Side-chain changes in an antibody Fv modeled against a DUF3006 domain-containing protein

The site on this DUF3006 domain-containing protein from Eubacteriales posed a mixed chemical problem. A strand and a neighboring loop offered hydrophobic side chains and backbone hydrogen-bonding groups, while the adjoining helix carried acidic residues. A binder had to cover the nonpolar surface while accommodating the polar groups around it.

Target sequence: MKQRAIVDRFEGEFIILECDDGKYIKINRANAPAMVGEGMVVWYEDDRILSIDEAETARQEYDLQKRFERLLGRRNLM

Starting Fv: VH: EVQLVQSGAEVKKPGASVKVSCKASGYIFTRSNIYWVRQAPGQGLEWIGEISPKDGNTNFNEKFKSRATLTVDTSTSTAYLELSSLRSEDTAVYYCARGVYFAYWGQGTLVTVSS VL: DIQMTQSPSSLSASVGDRVTITCKASQNVYESFAWFQQKPGKAPKGLIYSADNLESGVPSRFSGSGSGTDFTLTISSLQPEDFATYYCQQLWAYPLTFGQGTKVEIK

Computed backbone of the complex, before any changes:
């Protein structure tokens, strides 16, 4: 059964995924789509990234931008 | 809304170079790669390469690697494809696209190479 | 390089018909796969991403299925605006490659 994760970082030939349960797994780059990148939401199964969830990636990036804007607003009040 | 607006048609002679621009709007430019694809008249789609606006990293189809240059200008949200040493078989419509699944495409730029 | 072979190369169909287009990859591409529609004189338009997910604004009569090497695009009830050329693409390995296209024509 495939599961969703976020690409946390790259370490040499490996892609480090943060899973929904907070655990980290390591996937060899040879077992991933060519276009995988840091911060992307992906679907994986076993030791392989099967696909990238571009819609969820964009939604999460939007949410992060909104949080950053609110933080800057708080700084301006200080 | 996401838009990719490309520069106008070009007519070139063999041996020349061409530089096609792709101005992006409606999304955060540095958050999505720009892909370049061409389509010769009556033919299918051929991937040229891609560039990450975030760090400038590129990947090329080996067919074009020696003649193609991909660049970005993040201050104007514009991507560029330069193709040198043009041949008649380079006559095609050149497209930019964005998103890992090529969801959004520019309108295309016809490049005609004839002597 | 991963070769993408579409079948058929062309087909004729009537409005209301169920249309099925297949695409076969020469190697396992898992779910890193997309479908596109292109009308004459226009840029391609994304239809399906990750093998079976509709792009935003694509009518529900379009569906995608498959994984690995065998993929299918289905139009459940063909409409006049669906007469176009359809392309598949793999995004698993560089170079990214497209199928040769399937032209859907009015009967």
């Amino acid at each position: 059964m495939k599961q969703r994760a976020i690409v946390d970082r790259f370490e040499g030939e490996f892609i480090i995924l943060e899973c929904d349960d907070g655990k980290y797994i390591k996937i060899n780059r040879a077992n991933a789509p060519a276009m995988v990148g840091e911060g992307m939401v992906v679907w994986y199964e076993d030791d392989r990234i099967l696909s990238i969830d571009e819609a969820e990636t964009a939604r999460q990036e939007y949410d992060l931008q909104k949080r950053f804007e609110r933080l800057l607003g708080r700084r301006n009040l200080m | 809304e996401v838009q990719l607006v490309q520069s106008g048609a070009e007519v070139k002679k063999p041996g020349a170079s061409v530089k096609v621009s792709c101005k992006a709007s409606g999304y955060i430019f540095t958050r999505s790669n720009i892909y370049w694809v061409r389509q010769a008249p009556g033919q299918g789609l051929e991937w040229i390469g891609e560039i990450s606006p975030k760090d400038g990293n590129t990947n090329f189809n080996e067919k074009f690697k020696s003649r193609a240059t991909l660049t970005v200008d993040t201050s104007t949200s514009t991507a560029y494809l330069e193709l040198s040493s043009l041949r008649s078989e380079d006559t095609a419509v050149y497209y930019c696209a964005r998103g890992v699944y090529f969801a959004y495409w520019g309108q295309g730029t016809l490049v005609t190479v004839s002597s | 390089d991963i070769q993408m072979t579409q079948s058929p190369s062309s087909l004729s169909a009537s409005v209301g018909d169920r249309v099925t287009i297949t695409c076969k990859a020469s190697q396992n591409v898992y779910e890193s796969f997309a479908w596109f529609q292109q009308k004459p004189g226009k840029a391609p338009k994304g239809l399906i991403y990750s093998a079976d997910n509709l792009e935003s604004g694509v009518p529900s009569r379009f569906s995608g299925s498959g994984s690995g090497t065998d993929f299918t695009l289905t139009i459940s009830s063909l409409q006049p605006e669906d007469f176009a050329t359809y392309y598949c693409q793999q995004l698993w390995a560089y170079p990214l490659t497209f199928g040769q296209g399937t032209k859907v024509e009015i009967k």

All structures were computed, and all effects on binding are predictions that no experiment has tested. H: and L: mark the binder's heavy and light chains, numbered sequentially along each, and unprefixed residues belong to the target. Each trial was compared with the parent, the best design up to that point.

Trial 1. L:Y94F, in CDR-L3, came out level with the parent in the prediction and was not kept. Tyrosine had rested against A34, and phenylalanine reached both A34 and M35. The hydroxyl appeared dispensable, and the added contact brought no evident benefit.

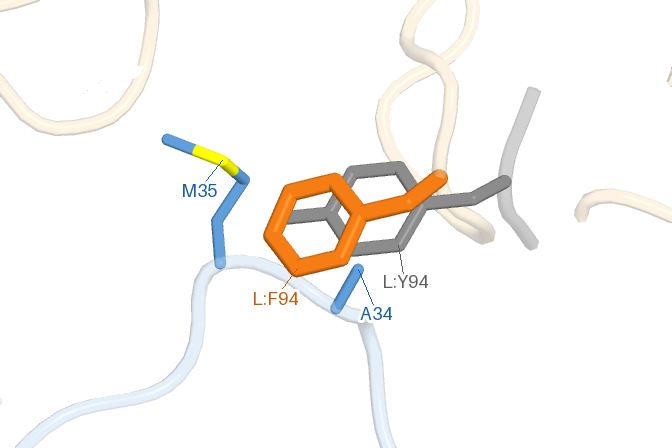
L:Y94F beside A34 and M35, with the old side chain gray, the new one orange and target residues blue, as in all close-ups. Throughout, dashed lines are the polar contacts of just the one model drawn; the text goes by what most predictions agree on, which may be fewer bonds.

Trial 2. L:E31Y with L:S32Y, in CDR-L1, fell far behind in the prediction and was discarded. L:E31 had formed a salt bridge with K2, and both original residues had hydrogen-bonded to the backbone of strand residue L50. The variant could not be placed reliably on the target. Two bulky rings may have prevented this close approach, though neither was tested alone.

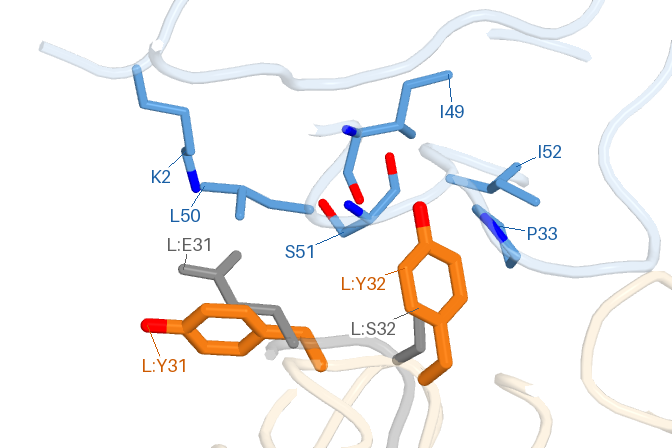
L:E31Y and L:S32Y with K2, P33 and I49 to I52.

Trial 3. H:V100A, in CDR-H3, came out ahead in the prediction and became the parent. Valine had lain against M35, M40 and I52, with a backbone hydrogen bond to E54, whereas alanine nestled against I52 and E54. CDR-H1 gained contact with L64 and H:K54 paired with E38, although CDR-L1 lost backbone bonds to L50. The smaller side chain plausibly let the heavy chain settle more favorably.

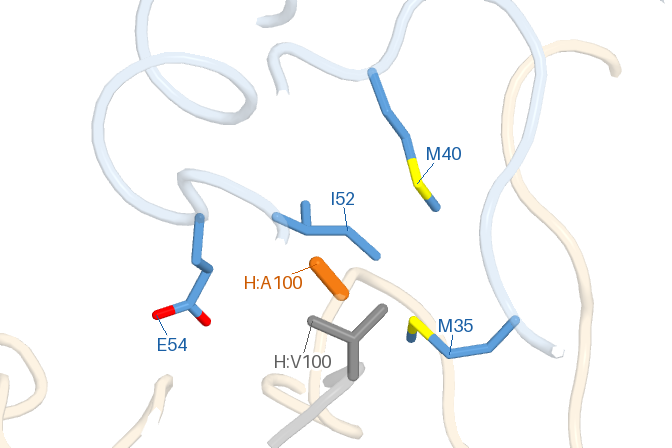
H:V100A with M35, M40, I52 and E54.

Trial 4. L:E55Q with L:Y94F moved ahead in the prediction, and both were kept. Glutamine in CDR-L2 removed a negative charge near E54, against which H:A103 now packed. L:F94 stayed on A34 but lacked the hydrogen bond that tyrosine made to its backbone in this parent. Since L:Y94F alone had been neutral earlier, relief of repulsion was the likelier explanation.

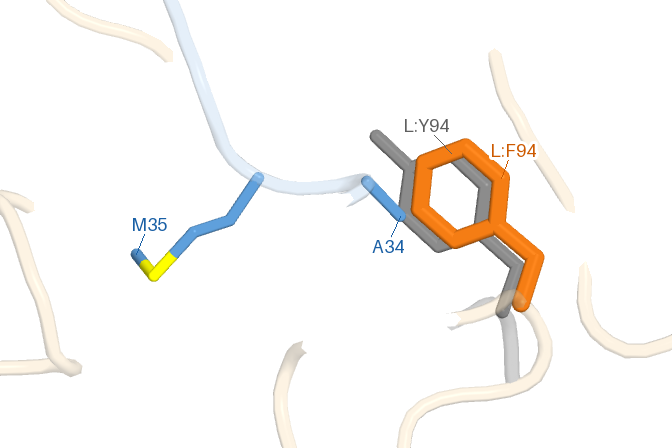
L:Y94F with A34 and M35.

Trial 5. L:A93Y with L:F94Y left the prediction essentially unchanged, and the parent stood. L:Y93 only grazed A34, as alanine had, while L:Y94 restored the hydrogen bond to the A34 backbone. L:W92 gained I49 and H:Y101 lost M35, with no clear net effect.

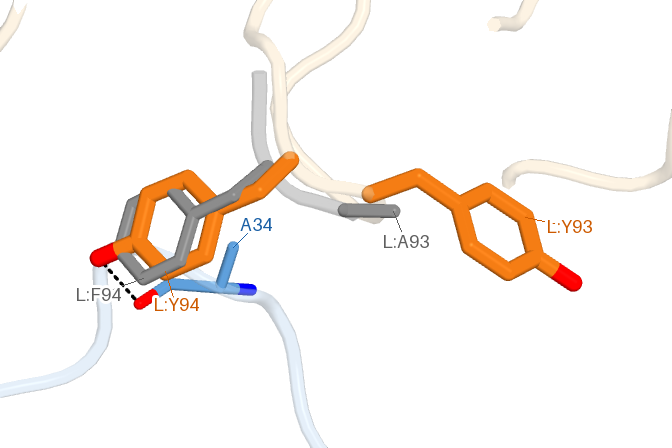
L:A93Y and L:F94Y beside A34.

Trial 6. H:Y101H with L:S50D came out behind in the prediction and was dropped. Histidine kept the hydrogen bond to the I52 backbone and added one to E54, but lost tyrosine's packing against M35, I52 and E54. Aspartate, like serine, only skirted S51 and I52, and the H:R98 salt bridge to E61 gave way to one from H:R31. Lost aromatic packing or added negative charge could have been responsible.

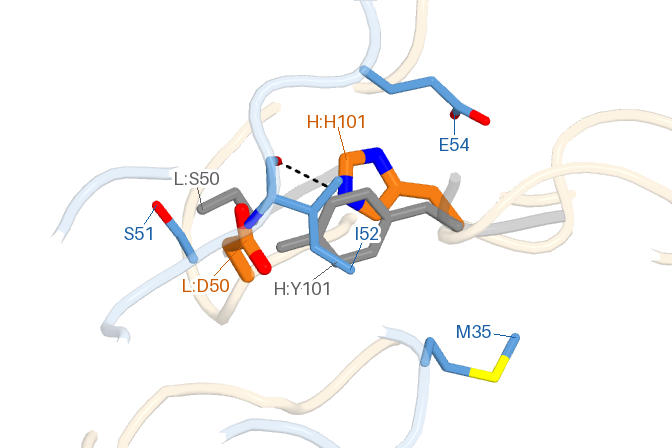
H:Y101H and L:S50D with M35, S51, I52 and E54.

Trial 7. L:L91I, in CDR-L3, trailed the parent in the prediction and was not kept. Both isomers packed against M35 and made a backbone hydrogen bond with A34. H:F102 replaced H:Y101 on M35, and the light chain gained contacts with I52 and A55. These shifts did not explain the setback.

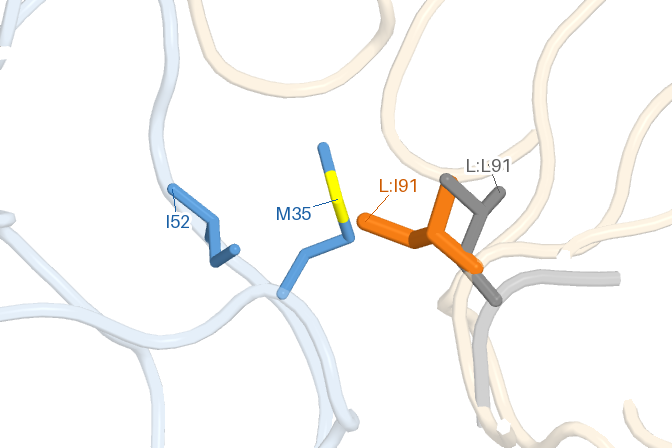
L:L91I with M35 and I52.

Trial 8. With L:A93S, the design fell behind in the prediction, and alanine was retained. Either residue made only glancing contact with A34, although H:Y101 lost M35. That loss had been tolerated in trial 5, so the cause remained unclear.

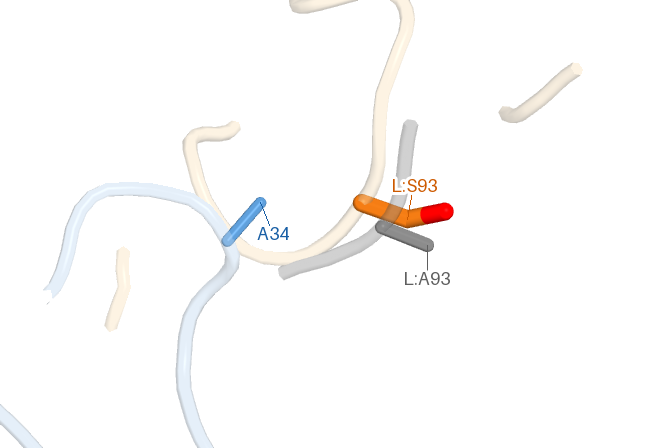
L:A93S beside A34.

Trial 9. L:Y49E with L:L91I came out ahead in the prediction and formed the new parent. The framework tyrosine had packed on E54 and hydrogen-bonded to the A55 backbone. Glutamate bonded to the backbones of both, plausibly capping the start of the helix despite the like charge of nearby D53. L:I91 now reached I52 as well as M35. Because L:L91I alone had been unfavorable, the gain appeared to depend on L:E49, alone or in partnership with it.

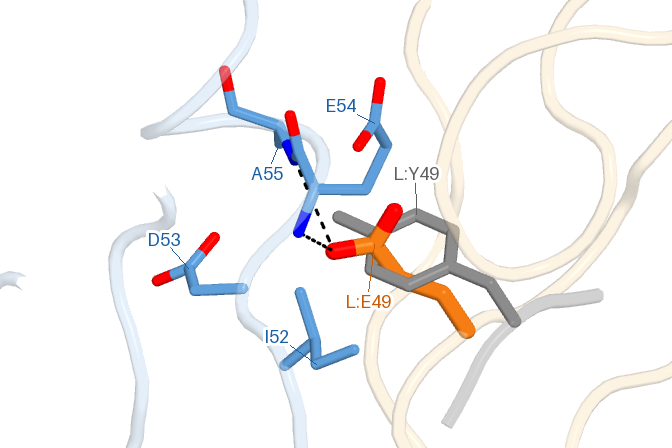
L:Y49E with I52, D53, E54 and A55.

Trial 10. H:R31Q with H:A100T landed far behind in the prediction and was rejected. Position H:31, in CDR-H1, traded a marginal contact with L64 for one with E61. Threonine reached M35 and hydrogen-bonded to E54, but the salt bridges to E38 and E61 disappeared and H:F102 left M35. As with valine, a branched side chain at H:100 may have displaced the heavy chain.

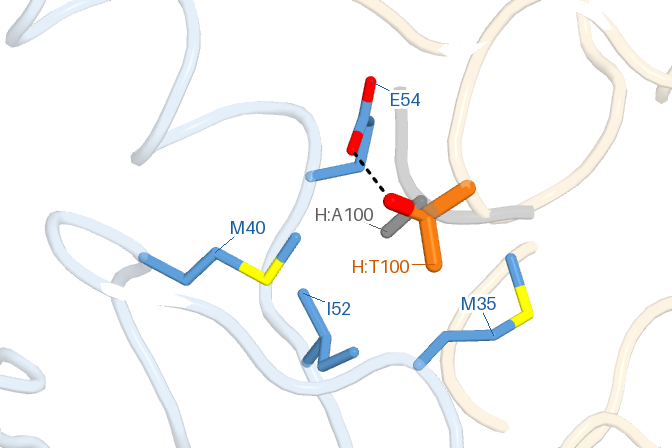
H:A100T with M35, M40, I52 and E54.

Trial 11. H:Y104W with L:S32R also came out far behind in the prediction and was discarded. H:Y104 had been peripheral, near E54 and A58, whereas L:S32 had sat against P33 and bonded to the L50 backbone. No dependable binding arrangement emerged. Together with trial 2, this suggested little room at L:32, although neither trial isolated that position.

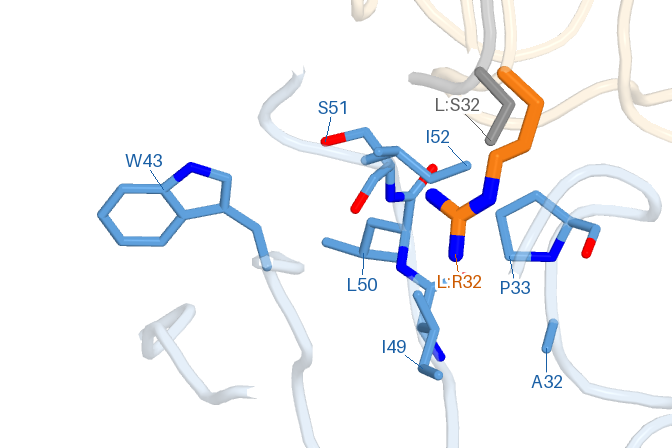
L:S32R, laid onto the parent's pose, with A32, P33, W43 and I49 to I52.

Trial 12. H:R98K with L:L96V pulled ahead in the prediction, and both were carried forward. Lysine in CDR-H3 preserved the salt bridge to E61, while the shorter valine in CDR-L3 largely withdrew from M35. L:F94 gained M35, and H:Y27 and H:I28 met E61 and L64. Closer seating on the helix may have helped, but the two contributions could not be separated.

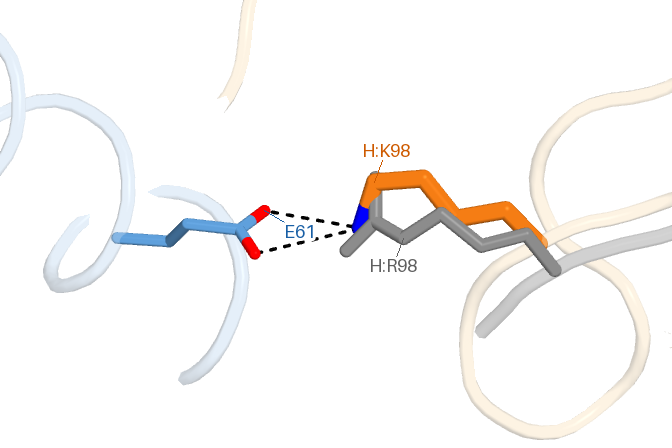
H:R98K beside E61.

Trial 13. H:Y35F with L:Y30N drew level in the prediction and was not adopted. Phenylalanine covered M35 as tyrosine had. Asparagine kept L50 but gave up the packing and hydrogen bond with R48, and L:I91 lost I52. The H:Y35 hydroxyl and this R48 contact seemed inessential, unless opposing effects canceled.

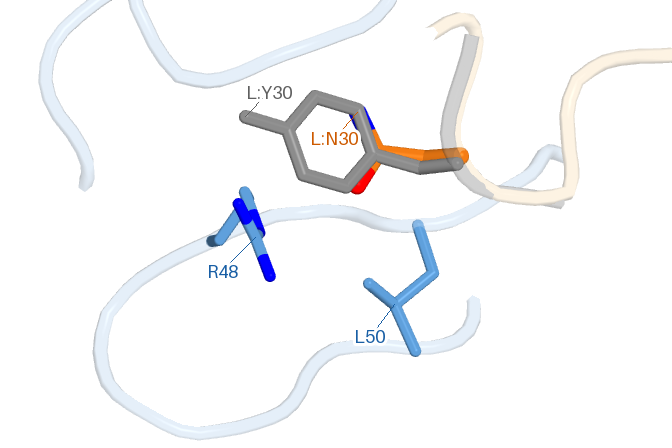
L:Y30N with R48 and L50.

Trial 14. L:I91A came out behind in the prediction, so isoleucine stayed. It had packed against M35 and I52, whereas alanine only brushed P33, A34 and M35. L:V96 picked up contact with M35 but apparently could not replace the lost hydrophobic bulk.

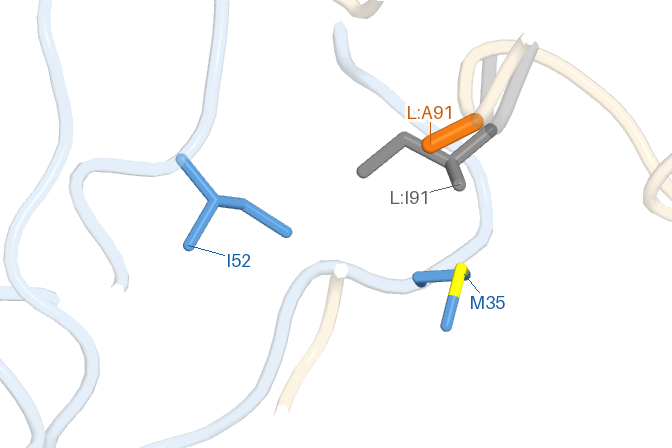
L:I91A with M35 and I52.

Trial 15. H:G26S with H:R31E made no appreciable difference to the prediction, and the parent was retained. Serine, like glycine, lay at the fringe near Q65, while glutamate lost arginine's contact with L64 and found no stable partner. Tolerance of this charge reversal pointed toward H:A100T as the likelier liability in trial 10.

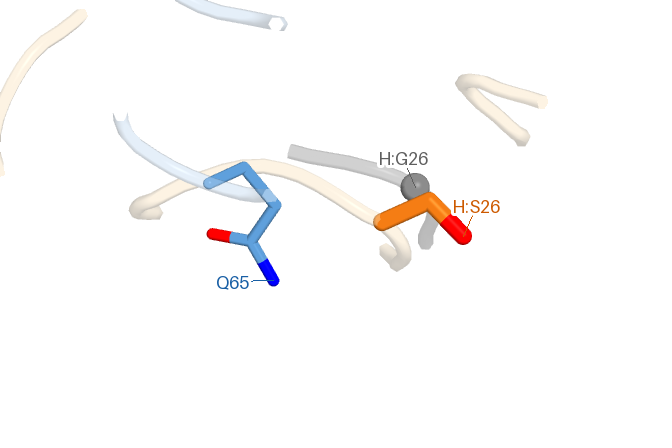
H:G26S beside Q65.

Trial 16. H:K98R with H:A100H dropped far behind in the prediction and was rejected. Arginine maintained the E61 salt bridge. Histidine added packing with M35 and M40 and a further hydrogen bond to E54, but H:Y27, H:I28 and H:A103 lost their helix contacts. Bulk at H:100 again seemed to pry the heavy chain away, although the return to arginine may have contributed.

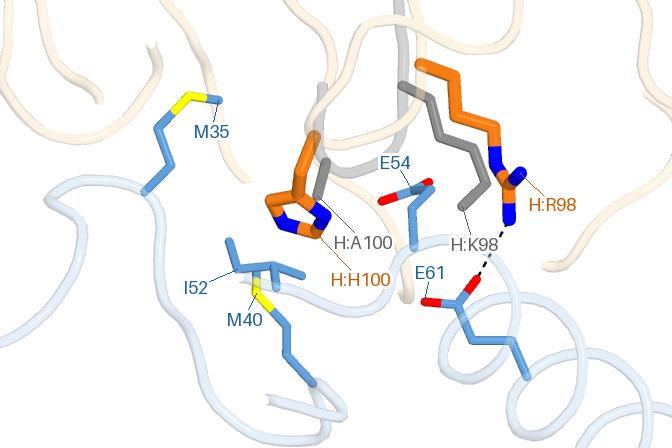
H:K98R and H:A100H with M35, M40, I52, E54 and E61.

Trial 17. L:E31V came out behind in the prediction and was not kept. Valine could not pair with K2 and made only faint contact with L50 and S51. Both L:31 and L:32 lost their hydrogen bonds to the L50 backbone, suggesting that glutamate helped hold CDR-L1 against the strand.

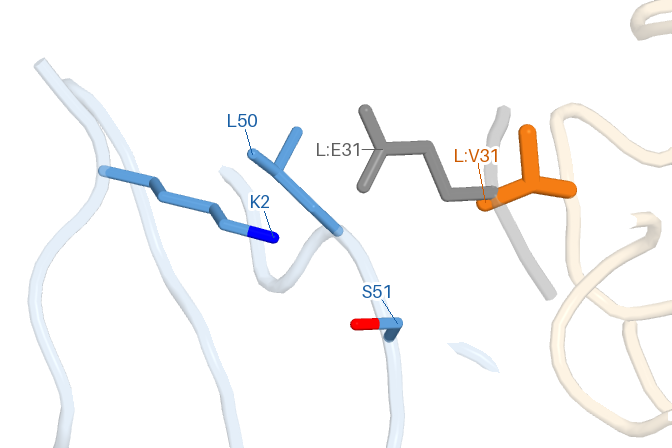
L:E31V with K2, L50 and S51.

The best design was that of trial 12, carrying H:R98K, H:V100A, L:Y49E, L:E55Q, L:L91I, L:Y94F and L:L96V. It came out far ahead of the start in the prediction, with a confidently modeled interface.

Final Fv: VH: EVQLVQSGAEVKKPGASVKVSCKASGYIFTRSNIYWVRQAPGQGLEWIGEISPKDGNTNFNEKFKSRATLTVDTSTSTAYLELSSLRSEDTAVYYCAKGAYFAYWGQGTLVTVSS VL: DIQMTQSPSSLSASVGDRVTITCKASQNVYESFAWFQQKPGKAPKGLIESADNLQSGVPSRFSGSGSGTDFTLTISSLQPEDFATYYCQQIWAFPVTFGQGTKVEIK

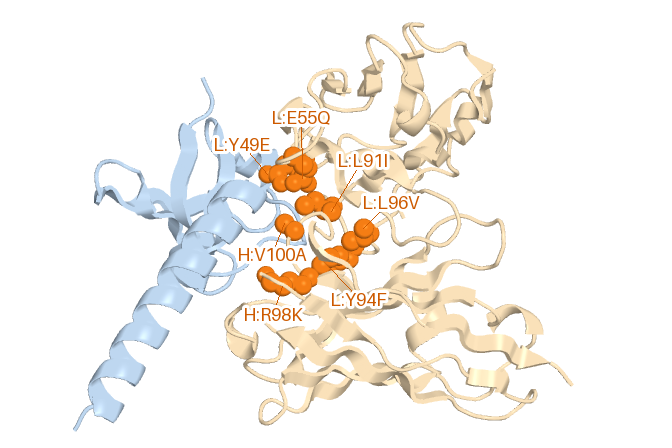
The final complex, with the target pale blue, the binder pale orange and side chains that differ from the start as orange spheres.

Overall, the predictions favored hydrophobic cover for M35 and I52, supplied by a large aliphatic residue at L:91 and aromatics including H:Y101 and H:F102, with only a small alanine at H:100. L:W92, which was never varied, covered the loop from N31 to P33. Along the strand, the favored pairing was glutamate at L:31 facing K2 and a compact serine at L:32 bonding to the L50 backbone. At the helix, the better models placed lysine at H:98 opposite E61, neutral glutamine at L:55 near E54, and glutamate at L:49 against the backbone of E54 and A55.

The predictions argued against bulk at H:100 or L:32, loss of the acid at L:31 and truncation of L:91, with the evidence at L:32 resting on paired changes. Additional local contacts were a poor guide, since the larger H:100 residues touched more of the target in designs predicted to bind less well.